Designing a minibinder against a Spirochaetaceae DUF2764 protein

The binder covered a broad, mostly helical surface of a DUF2764 domain-containing protein from Spirochaetaceae, where hydrophobic patches lay among charged side chains and loops. The starting design had 70 residues in three helices. All structures and outcomes here were computed, with none measured in an assay.

Target sequence: MNRYYYTVASLPAVRFEEAPFLSEENFLEMCRVEATPEDLEYIASARLLPETLDTPAEGVLERWNRAVREFRCHAAQLRAQNLGWEADRLPRPEGIDASMAERTRSIVNEDTPLKMENALMRWLWQVAEDLECGHHFDREQLVVYHLKLQLAARRARLADSSRGGEEYDRQYETVAHSLMEIAT

Starting binder sequence: DEEEVAAAAAVLTSFYKDLKGLRDSAEDDEDEEESKEIIEEEMEEYAEALKELKSDPPKGMAAWRKLFGR

Predicted complex (target, then binder):
């Protein structure tokens, strides 16, 4: 098990309510100083919203991906129910306790988009905090830092009312190619 | 309100990607095919709302409220 004492000691604190000091690129550059190629790849692969759920993962990444999948399944079912679609035909959550269904309902029932995003990001922050337990100076702690960095950066971007149009464009571009494929 | 429009775009984009991931993981059999149809219908509603949010923000916000039972 590799220990990254220098890297972890050098990282500034990241807090949910504050814009992060480091960019994601700078964080990964700091990790590159002493992380093995394998551990760097593991740390760098952490995404807030994984694009695929069938990519093999282990440790903290596997637990993170599972939590996101459970939320996705619950949220899809709740939205289908609200719209009168056949929710029982959607993929079912697996291996989840009753608190996840209620958590998801609470998040998707927020009455404005901003409140919903804040509730979702705060829940994901709590998931990250829980995953950090027992991890000290290891690659898993660095994965959690990377996730928290992405969360704080996303929240800061959404809170900046002067850049709402830029944030819309950024979000739209992440799916624009896929949307054009559906339209054919 | 530009903040709410940006947040709505973030929500719609996130859930669209979530559904796309679930659809792309599904097997090609009769049971999974029904799931894909429902997922694709939901994806189309998010896509329409997201596009409308760009061209007519008040109408896009109304579409968001409908999708989330508001």
């Amino acid at each position: 098990m590799n220990r990254y004492y220098y890297t972890v000691a050098s990282l500034p604190a990241v807090r949910f309510e504050e814009a992060p000091f480091l960019s994601e690129e700078n964080f990964l550059e700091m990790c590159r100083v002493e992380a093995t190629p394998e551990d760097l790849e593991y740390i760098a692969s952490a995404r807030l919203l994984p694009e695929t759920l069938d990519t093999p993962a282990e440790g903290v990444l596997e637990r993170w991906n599972r939590a996101v999948r459970e939320f996705r399944c619950h949220a899809a079912q709740l939205r289908a129910q609200n719209l009168g679609w056949e929710a029982d035909r959607l993929p079912r959550p697996e291996g989840i306790d009753a608190s996840m269904a209620e958590r998801t309902r609470s998040i998707v029932n927020e009455d404005t988009p901003l409140k919903m995003e804040n509730a979702l990001m705060r829940w994901l922050w709590q998931v990250a905090e829980d995953l950090e337990c027992g991890h000290h100076f290891d690659r898993e702690q660095l994965v959690v830092y990377h996730l928290k960095l992405q969360l704080a950066a996303r929240r800061a971007r959404l809170a900046d009312s002067s850049r709402g149009g830029e944030e819309y464009d950024r979000q739209y571009e992440t799916v624009a190619h896929s949307l054009m494929e559906i339209a054919t | 309100d530009e903040e709410e429009v940006a947040a709505a775009a973030a929500v719609l984009t996130s859930f669209y990607k979530d559904l796309k991931g679930l659809r792309d993981s599904a097997e090609d059999d009769e049971d999974e095919e029904e799931s894909k149809e429902i997922i694709e219908e939901e994806m189309e509603e998010y896509a329409e709302a997201l596009k409308e949010l760009k061209s007519d923000p008040p109408k896009g916000m109304a579409a968001w409220r409908k999708l989330f039972g508001r």

Each candidate was made from the baseline, the best design up to that point, and compared with it. Edited residues belong to the binder, and the partners they touch belong to the target.

1. The first edit was Val11 to Lys, in helix 1, where valine lay against the target's Met116 and Glu117. In silico, this lowered affinity, and the baseline stayed. Lysine kept both neighbours and formed a salt bridge with Glu117. The ion pair probably did not repay the cost of putting a long, charged side chain beside the methionine.

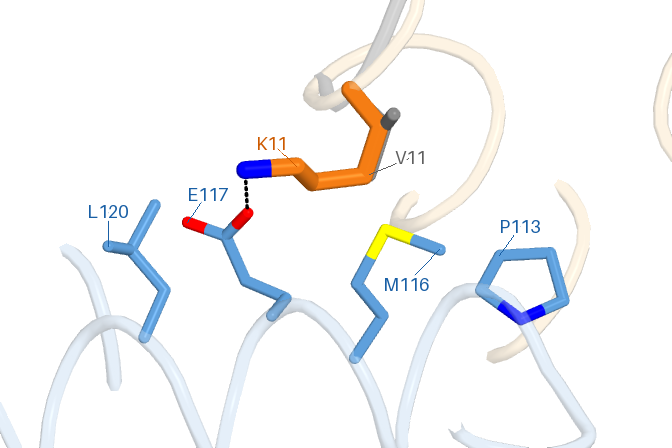
Val11 to Lys, with the old side chain in gray, the new one in orange, and target Pro113, Met116, Glu117 and Leu120 in blue. Each close-up shows one of several predicted models, with close polar atoms joined by dashes; the text counts only contacts that most of the models share.

2. Tyr16 to Phe changed a helix 1 ring that rested on Val175, Ser178, Leu179 and Ile182 and hydrogen bonded to Ser178. When it was introduced, predicted binding held steady, so the baseline was unchanged. Phenylalanine lost the hydrogen bond but kept the packing, suggesting that the hydroxyl added little.

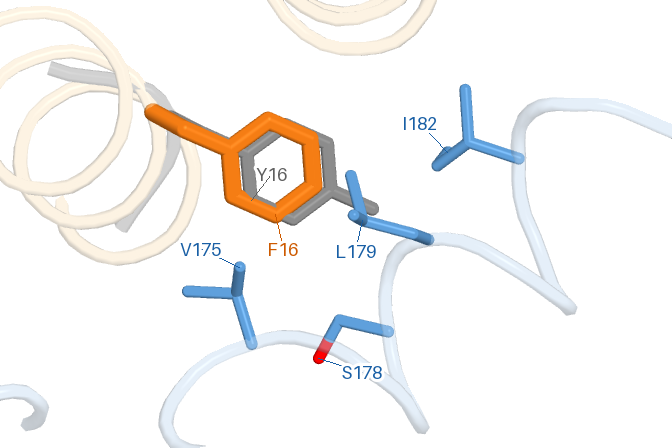
Tyr16 to Phe, beside target Val175, Ser178, Leu179 and Ile182.

3. This candidate combined Glu2 to Pro, Ser35 to Ala, Glu42 to Ala and Arg70 to Lys. Glu2 only grazed the target. In helix 2, Ser35 hydrogen bonded to the Arg89 backbone, and Glu42 paired with Arg79 beside Trp85. The terminal Arg70 bonded to the backbone of Val108, Asn109 and Glu110. After these edits, the binder was expected to bind much as before, and none was kept. Lys70 preserved the backbone bonds and Ala35 touched Pro91, while Ala42 gave up the salt bridge. Either that bridge was dispensable or the other edits offset its loss.

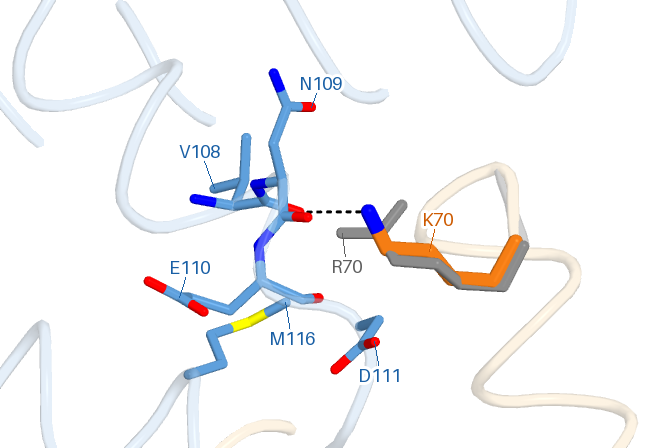
Arg70 to Lys, with target Val108, Asn109, Glu110, Asp111 and Met116.

4. Glu42 to Asp shortened the acid that met Arg79 and Trp85. In silico, this raised affinity, and the candidate became the baseline. Aspartate kept the same partners, and a little packing was lost elsewhere, so the contacts did not explain the gain. A less flexible side chain may have been cheaper to hold in place.

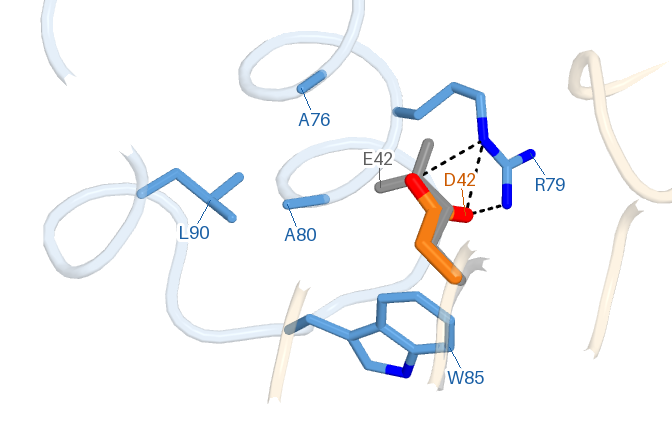
Glu42 to Asp, among target Ala76, Arg79, Ala80, Trp85 and Leu90.

5. Next came Tyr16 to Ile, Glu34 to Gln, Leu50 to Ile and Lys66 to Tyr. Tyr16 covered the patch from Val175 to Ile182. In helix 2, Glu34 paired with Arg89 and Leu50 lay by Tyr168 and Tyr172, while Lys66 in helix 3 had no stable partner. With these edits, predicted binding declined sharply, and the baseline stood. Ile16 reached only Val175, and Gln34 traded the salt bridge for a hydrogen bond. Ile50 added Val175 and Tyr66 found Leu83. Losing the ring at 16 was a plausible cause, though not an isolated one.

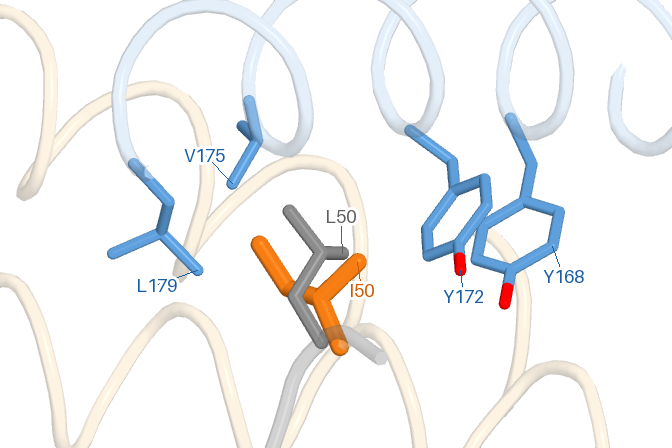
Leu50 to Ile, with target Tyr168, Tyr172, Val175 and Leu179.

6. Glu4 to Ile, Phe15 to Met, Asp42 to Asn and Leu50 to Val were made together. In helix 1, Glu4 hydrogen bonded to the Leu114 backbone and Phe15 sat among Phe71, Ala75 and Val108. Asp42 paired with Arg79, and Leu50 touched Tyr172. Afterwards the binder was expected to bind far more loosely, and the edits were dropped. It could not be placed reliably on the target, so no new contacts could be read. Disturbing several separate footholds at once may have been too much.

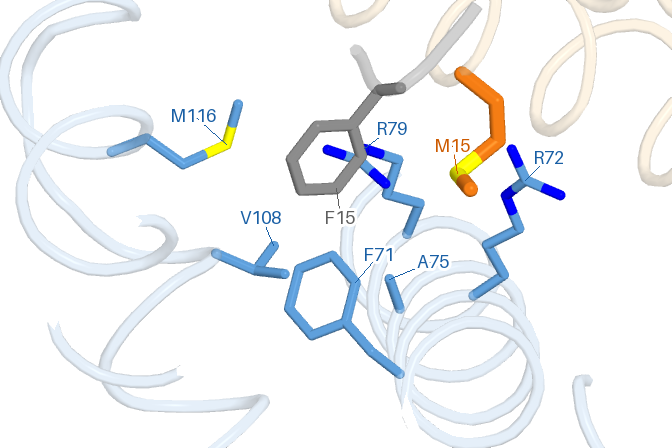
The site of Phe15 to Met, with target Phe71, Arg72, Ala75, Arg79, Val108 and Met116.

7. Ala10 to Gln enlarged a helix 1 residue facing Leu158 and Gln171. In silico, affinity rose, and the edit joined the baseline. Glutamine reached Glu117 and Arg154 and hydrogen bonded to Gln171. A neutral amide probably suited this spot because it could fill space and make a polar contact between opposite charges without repelling either.

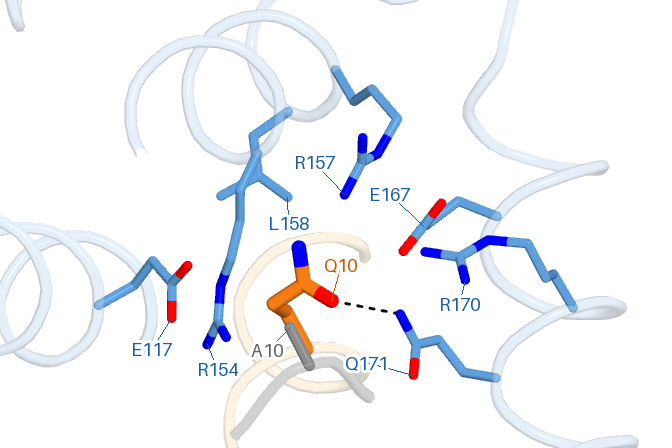
Ala10 to Gln, with target Glu117, Arg154, Leu158 and Gln171 among the surrounding residues.

8. Ser35 to Leu replaced the hydroxyl that bonded to the Arg89 backbone. When it entered the baseline, modelled binding declined, and the candidate was set aside. Leucine lay against Arg89 and Leu90 without that bond. Farther off, the binder's Gln10 switched its hydrogen bond from Gln171 to Glu117, and its Phe15 left Phe71. The cost may have come from these shifts as much as from the local exchange.

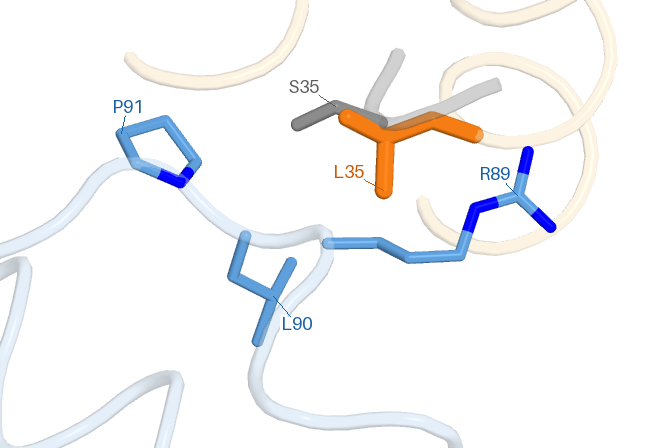
Ser35 to Leu, beside target Arg89, Leu90 and Pro91.

9. This candidate carried Glu2 to His, Glu4 to Gly, Asp18 to Arg and Lys20 to Arg, all in helix 1. Glu2 had no regular partner, Glu4 bonded to Thr112 and the Leu114 backbone, Asp18 paired with Arg72, and Lys20 touched Ser178. After the edits, the binder was predicted to bind far more weakly, and the baseline remained. No dependable binding mode emerged. Arg18 would have faced another arginine, and Gly4 would have lost its side-chain bonds and loosened the helix, but neither was tested alone.

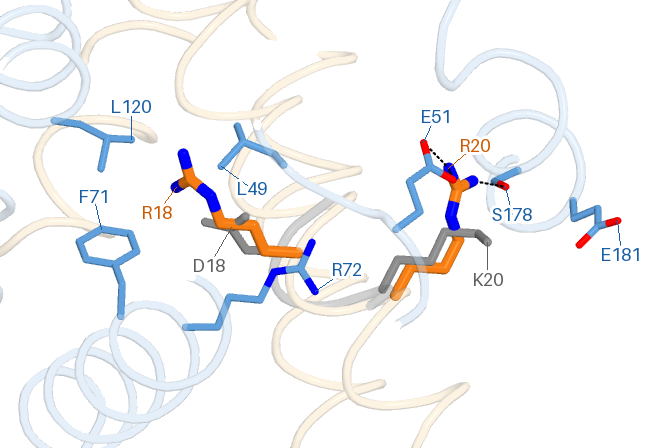
The sites of Asp18 to Arg and Lys20 to Arg, with target residues including Glu51, Arg72, Ser178 and Glu181.

10. Ile38 to Ala trimmed a helix 2 side chain resting on Arg89 and Leu90. In silico, affinity fell, so isoleucine stayed. Alanine still touched Arg89 but no longer reached Leu90, suggesting that hydrophobic bulk helped to cover this target loop.

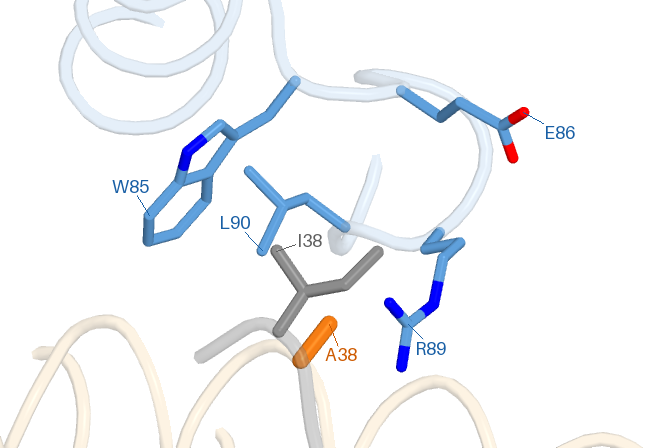
Ile38 to Ala, with target Trp85, Glu86, Arg89 and Leu90.

11. Met43 to Trp altered a helix 2 residue that lay against Ile182. With tryptophan introduced, predicted binding declined steeply, and methionine was retained. The indole lost Ile182 and only brushed Leu179, while the binder's Phe15 again left Phe71. The rigid ring probably could not settle where the flexible methionine had.

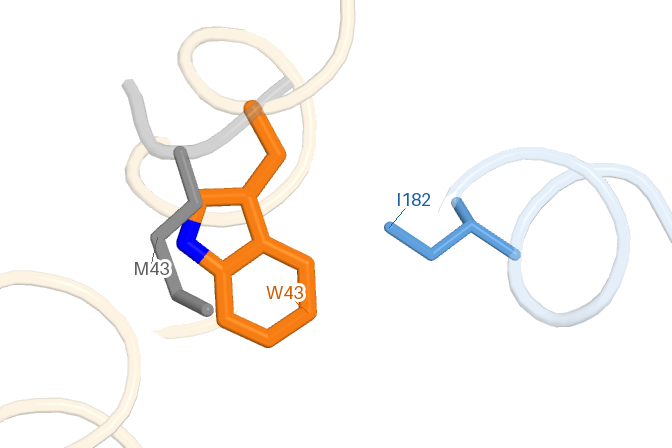
Met43 to Trp, near target Ile182.

12. Ser14 to Thr was combined with Ser35 to Leu. Ser14, in helix 1, hydrogen bonded to Arg154, and Ser35 to the Arg89 backbone. After this pair, the binder was expected to bind tighter, and both edits entered the baseline. Thr14 kept the Arg154 bond, and Leu35 again met Arg89 and Leu90. Leu35 alone had done worse on the same baseline, so Thr14 made the difference, at least in its company. The contacts did not show why, though the extra methyl may have steadied the hydroxyl.

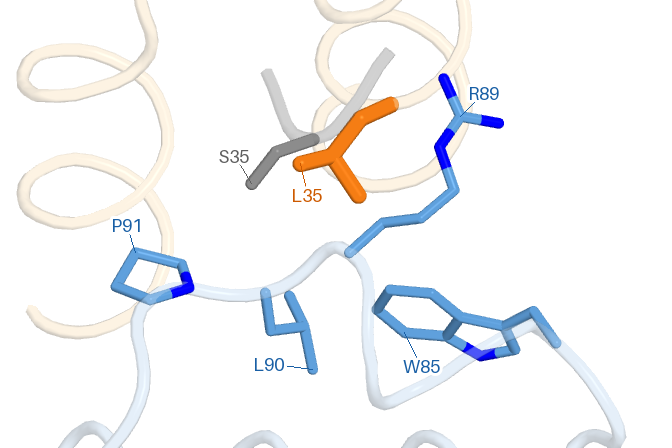
Ser35 to Leu, with target Trp85, Arg89, Leu90 and Pro91.

13. The edits here were Ala7 to Glu, Glu34 to Phe, Lys54 to Asn and Arg70 to Asn. Ala7, in helix 1, sat against Pro113 and Leu114, and Glu34 paired with Arg89. Lys54, in helix 2, lay along Tyr168 and Tyr172 and paired with Asp169, while Arg70 held the backbone from Val108 to Glu110. In silico, affinity dropped greatly, and the candidate was discarded. The binder adopted a different pose, with Glu7 at Arg89, Phe34 among leucines including Leu49 and Leu120, Asn70 at Arg92 and Glu94, and Asn54 unengaged. Losing several polar anchors together probably undermined the original arrangement.

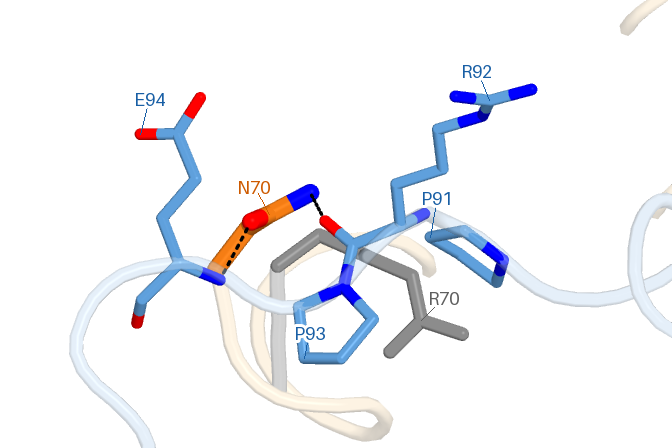
Arg70 to Asn, with the old binder laid onto the new pose, near target Pro91, Arg92, Pro93 and Glu94.

14. This candidate joined Tyr16 to Phe, Lys17 to Leu, Leu22 to Ile and Asp31 to Glu. In helix 1, Tyr16 covered Val175, Ser178 and Leu179, Lys17 skimmed Glu51 and Thr174, and Leu22 touched Pro91. Asp31, in helix 2, made a backbone hydrogen bond with Arg89. When these were introduced, predicted binding improved, and all were carried forward. Phe16 kept the ring's packing, Leu17 settled on Thr174, Ile22 added Leu53 and Ala76, and Glu31 leaned against Arg89. Broader packing was the likely reason. Phe16 had been neutral earlier, which pointed toward the other edits without singling one out.

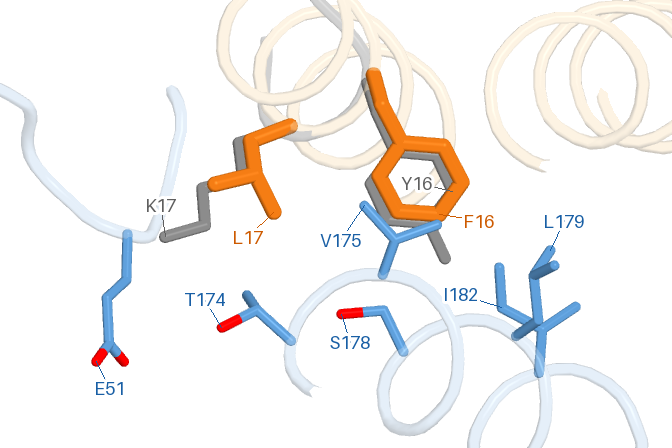
Tyr16 to Phe and Lys17 to Leu, with target Glu51, Thr174, Val175, Ser178, Leu179 and Ile182.

15. Glu3 to Arg was paired with Leu50 to Lys. Glu3, in helix 1, lay against Leu114 and Leu158, and Leu50 nestled among Tyr168, Tyr172 and Val175. After the edits, the binder was expected to bind much more loosely, and the baseline held. The pose shifted, taking Arg3 to Ala159, while Lys50 paired with Asp169 but left Tyr172 and Val175. As at position 11, a new salt bridge seemed a poor substitute for a hydrophobic side chain, although Arg3 may have shared the blame.

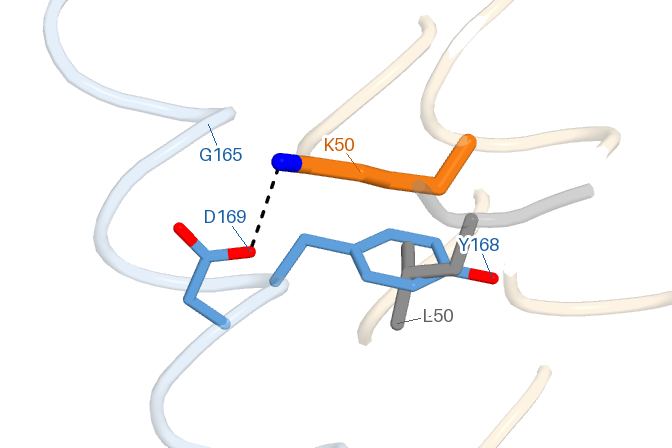
Leu50 to Lys, with the old binder laid onto the new pose, near target Gly165, Tyr168 and Asp169.

16. Ala7 to Glu was combined with Asp42 to Pro. Ala7 faced Pro113 and Leu114, and Asp42 met Arg79 and Trp85. In silico, affinity fell sharply, and neither edit was kept. Glu7 retained its neighbours but brought a charge to a nonpolar spot. Pro42 kept Trp85, lost the salt bridge and probably strained helix 2. Alanine at 42 had been tolerated in an earlier combination, so helix strain or Glu7 seemed likelier causes than the missing bridge alone.

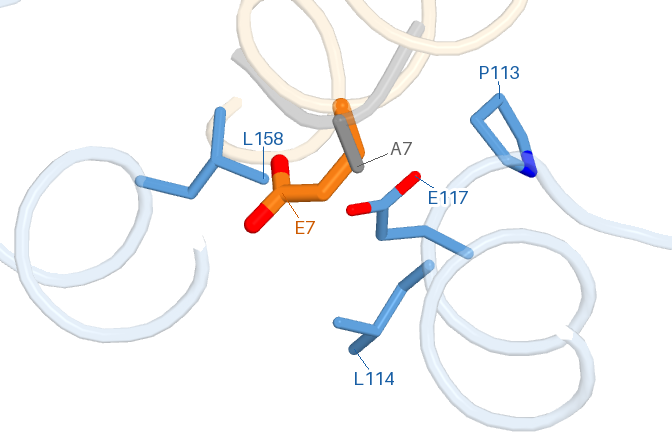
Ala7 to Glu, with target Pro113, Leu114, Glu117 and Leu158.

The best design overall was candidate 14, which had a confidently modelled interface and was predicted to bind far better than the start. It carried Ala10 to Gln, Ser14 to Thr, Tyr16 to Phe, Lys17 to Leu, Leu22 to Ile, Asp31 to Glu, Ser35 to Leu and Glu42 to Asp.

Final binder sequence: DEEEVAAAAQVLTTFFLDLKGIRDSAEDDEEEEELKEIIEEDMEEYAEALKELKSDPPKGMAAWRKLFGR

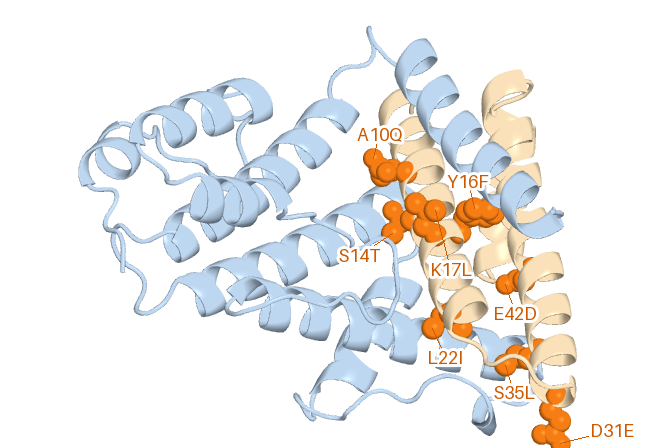
The final complex, with the target in pale blue, the binder in pale orange and the side chains that differ from the start as orange spheres.

For this target, the predictions favored hydrophobic packing along binder helices 1 and 2, supported by well-placed polar groups. The clearest preferences were valine at binder position 11 against Met116, glutamine at 10 reaching Gln171, isoleucine at 38 by the Trp85 to Leu90 loop, aspartate at 42 facing Arg79, and methionine at 43 against Ile182. Either tyrosine or phenylalanine served at 16, over Val175 and Leu179. The binder's Thr14 with Leu35, and its Leu17, Ile22 and Glu31, were favored as groups.

With less direct evidence, the predictions also supported keeping the binder's Ala7, Phe15 and Leu50 on their nonpolar patches. The same held for its polar anchors: Glu4 at Thr112 and Leu114, Asp18 at Arg72, Lys54 at Asp169, and a long basic residue at 70 against the backbone from Val108 to Glu110. They disfavored trading hydrophobic side chains for salt bridges, shrinking position 38 and putting a bulky ring at 43. Combinations that placed glycine or proline within a contacting helix, or removed several anchors at once, also fared poorly.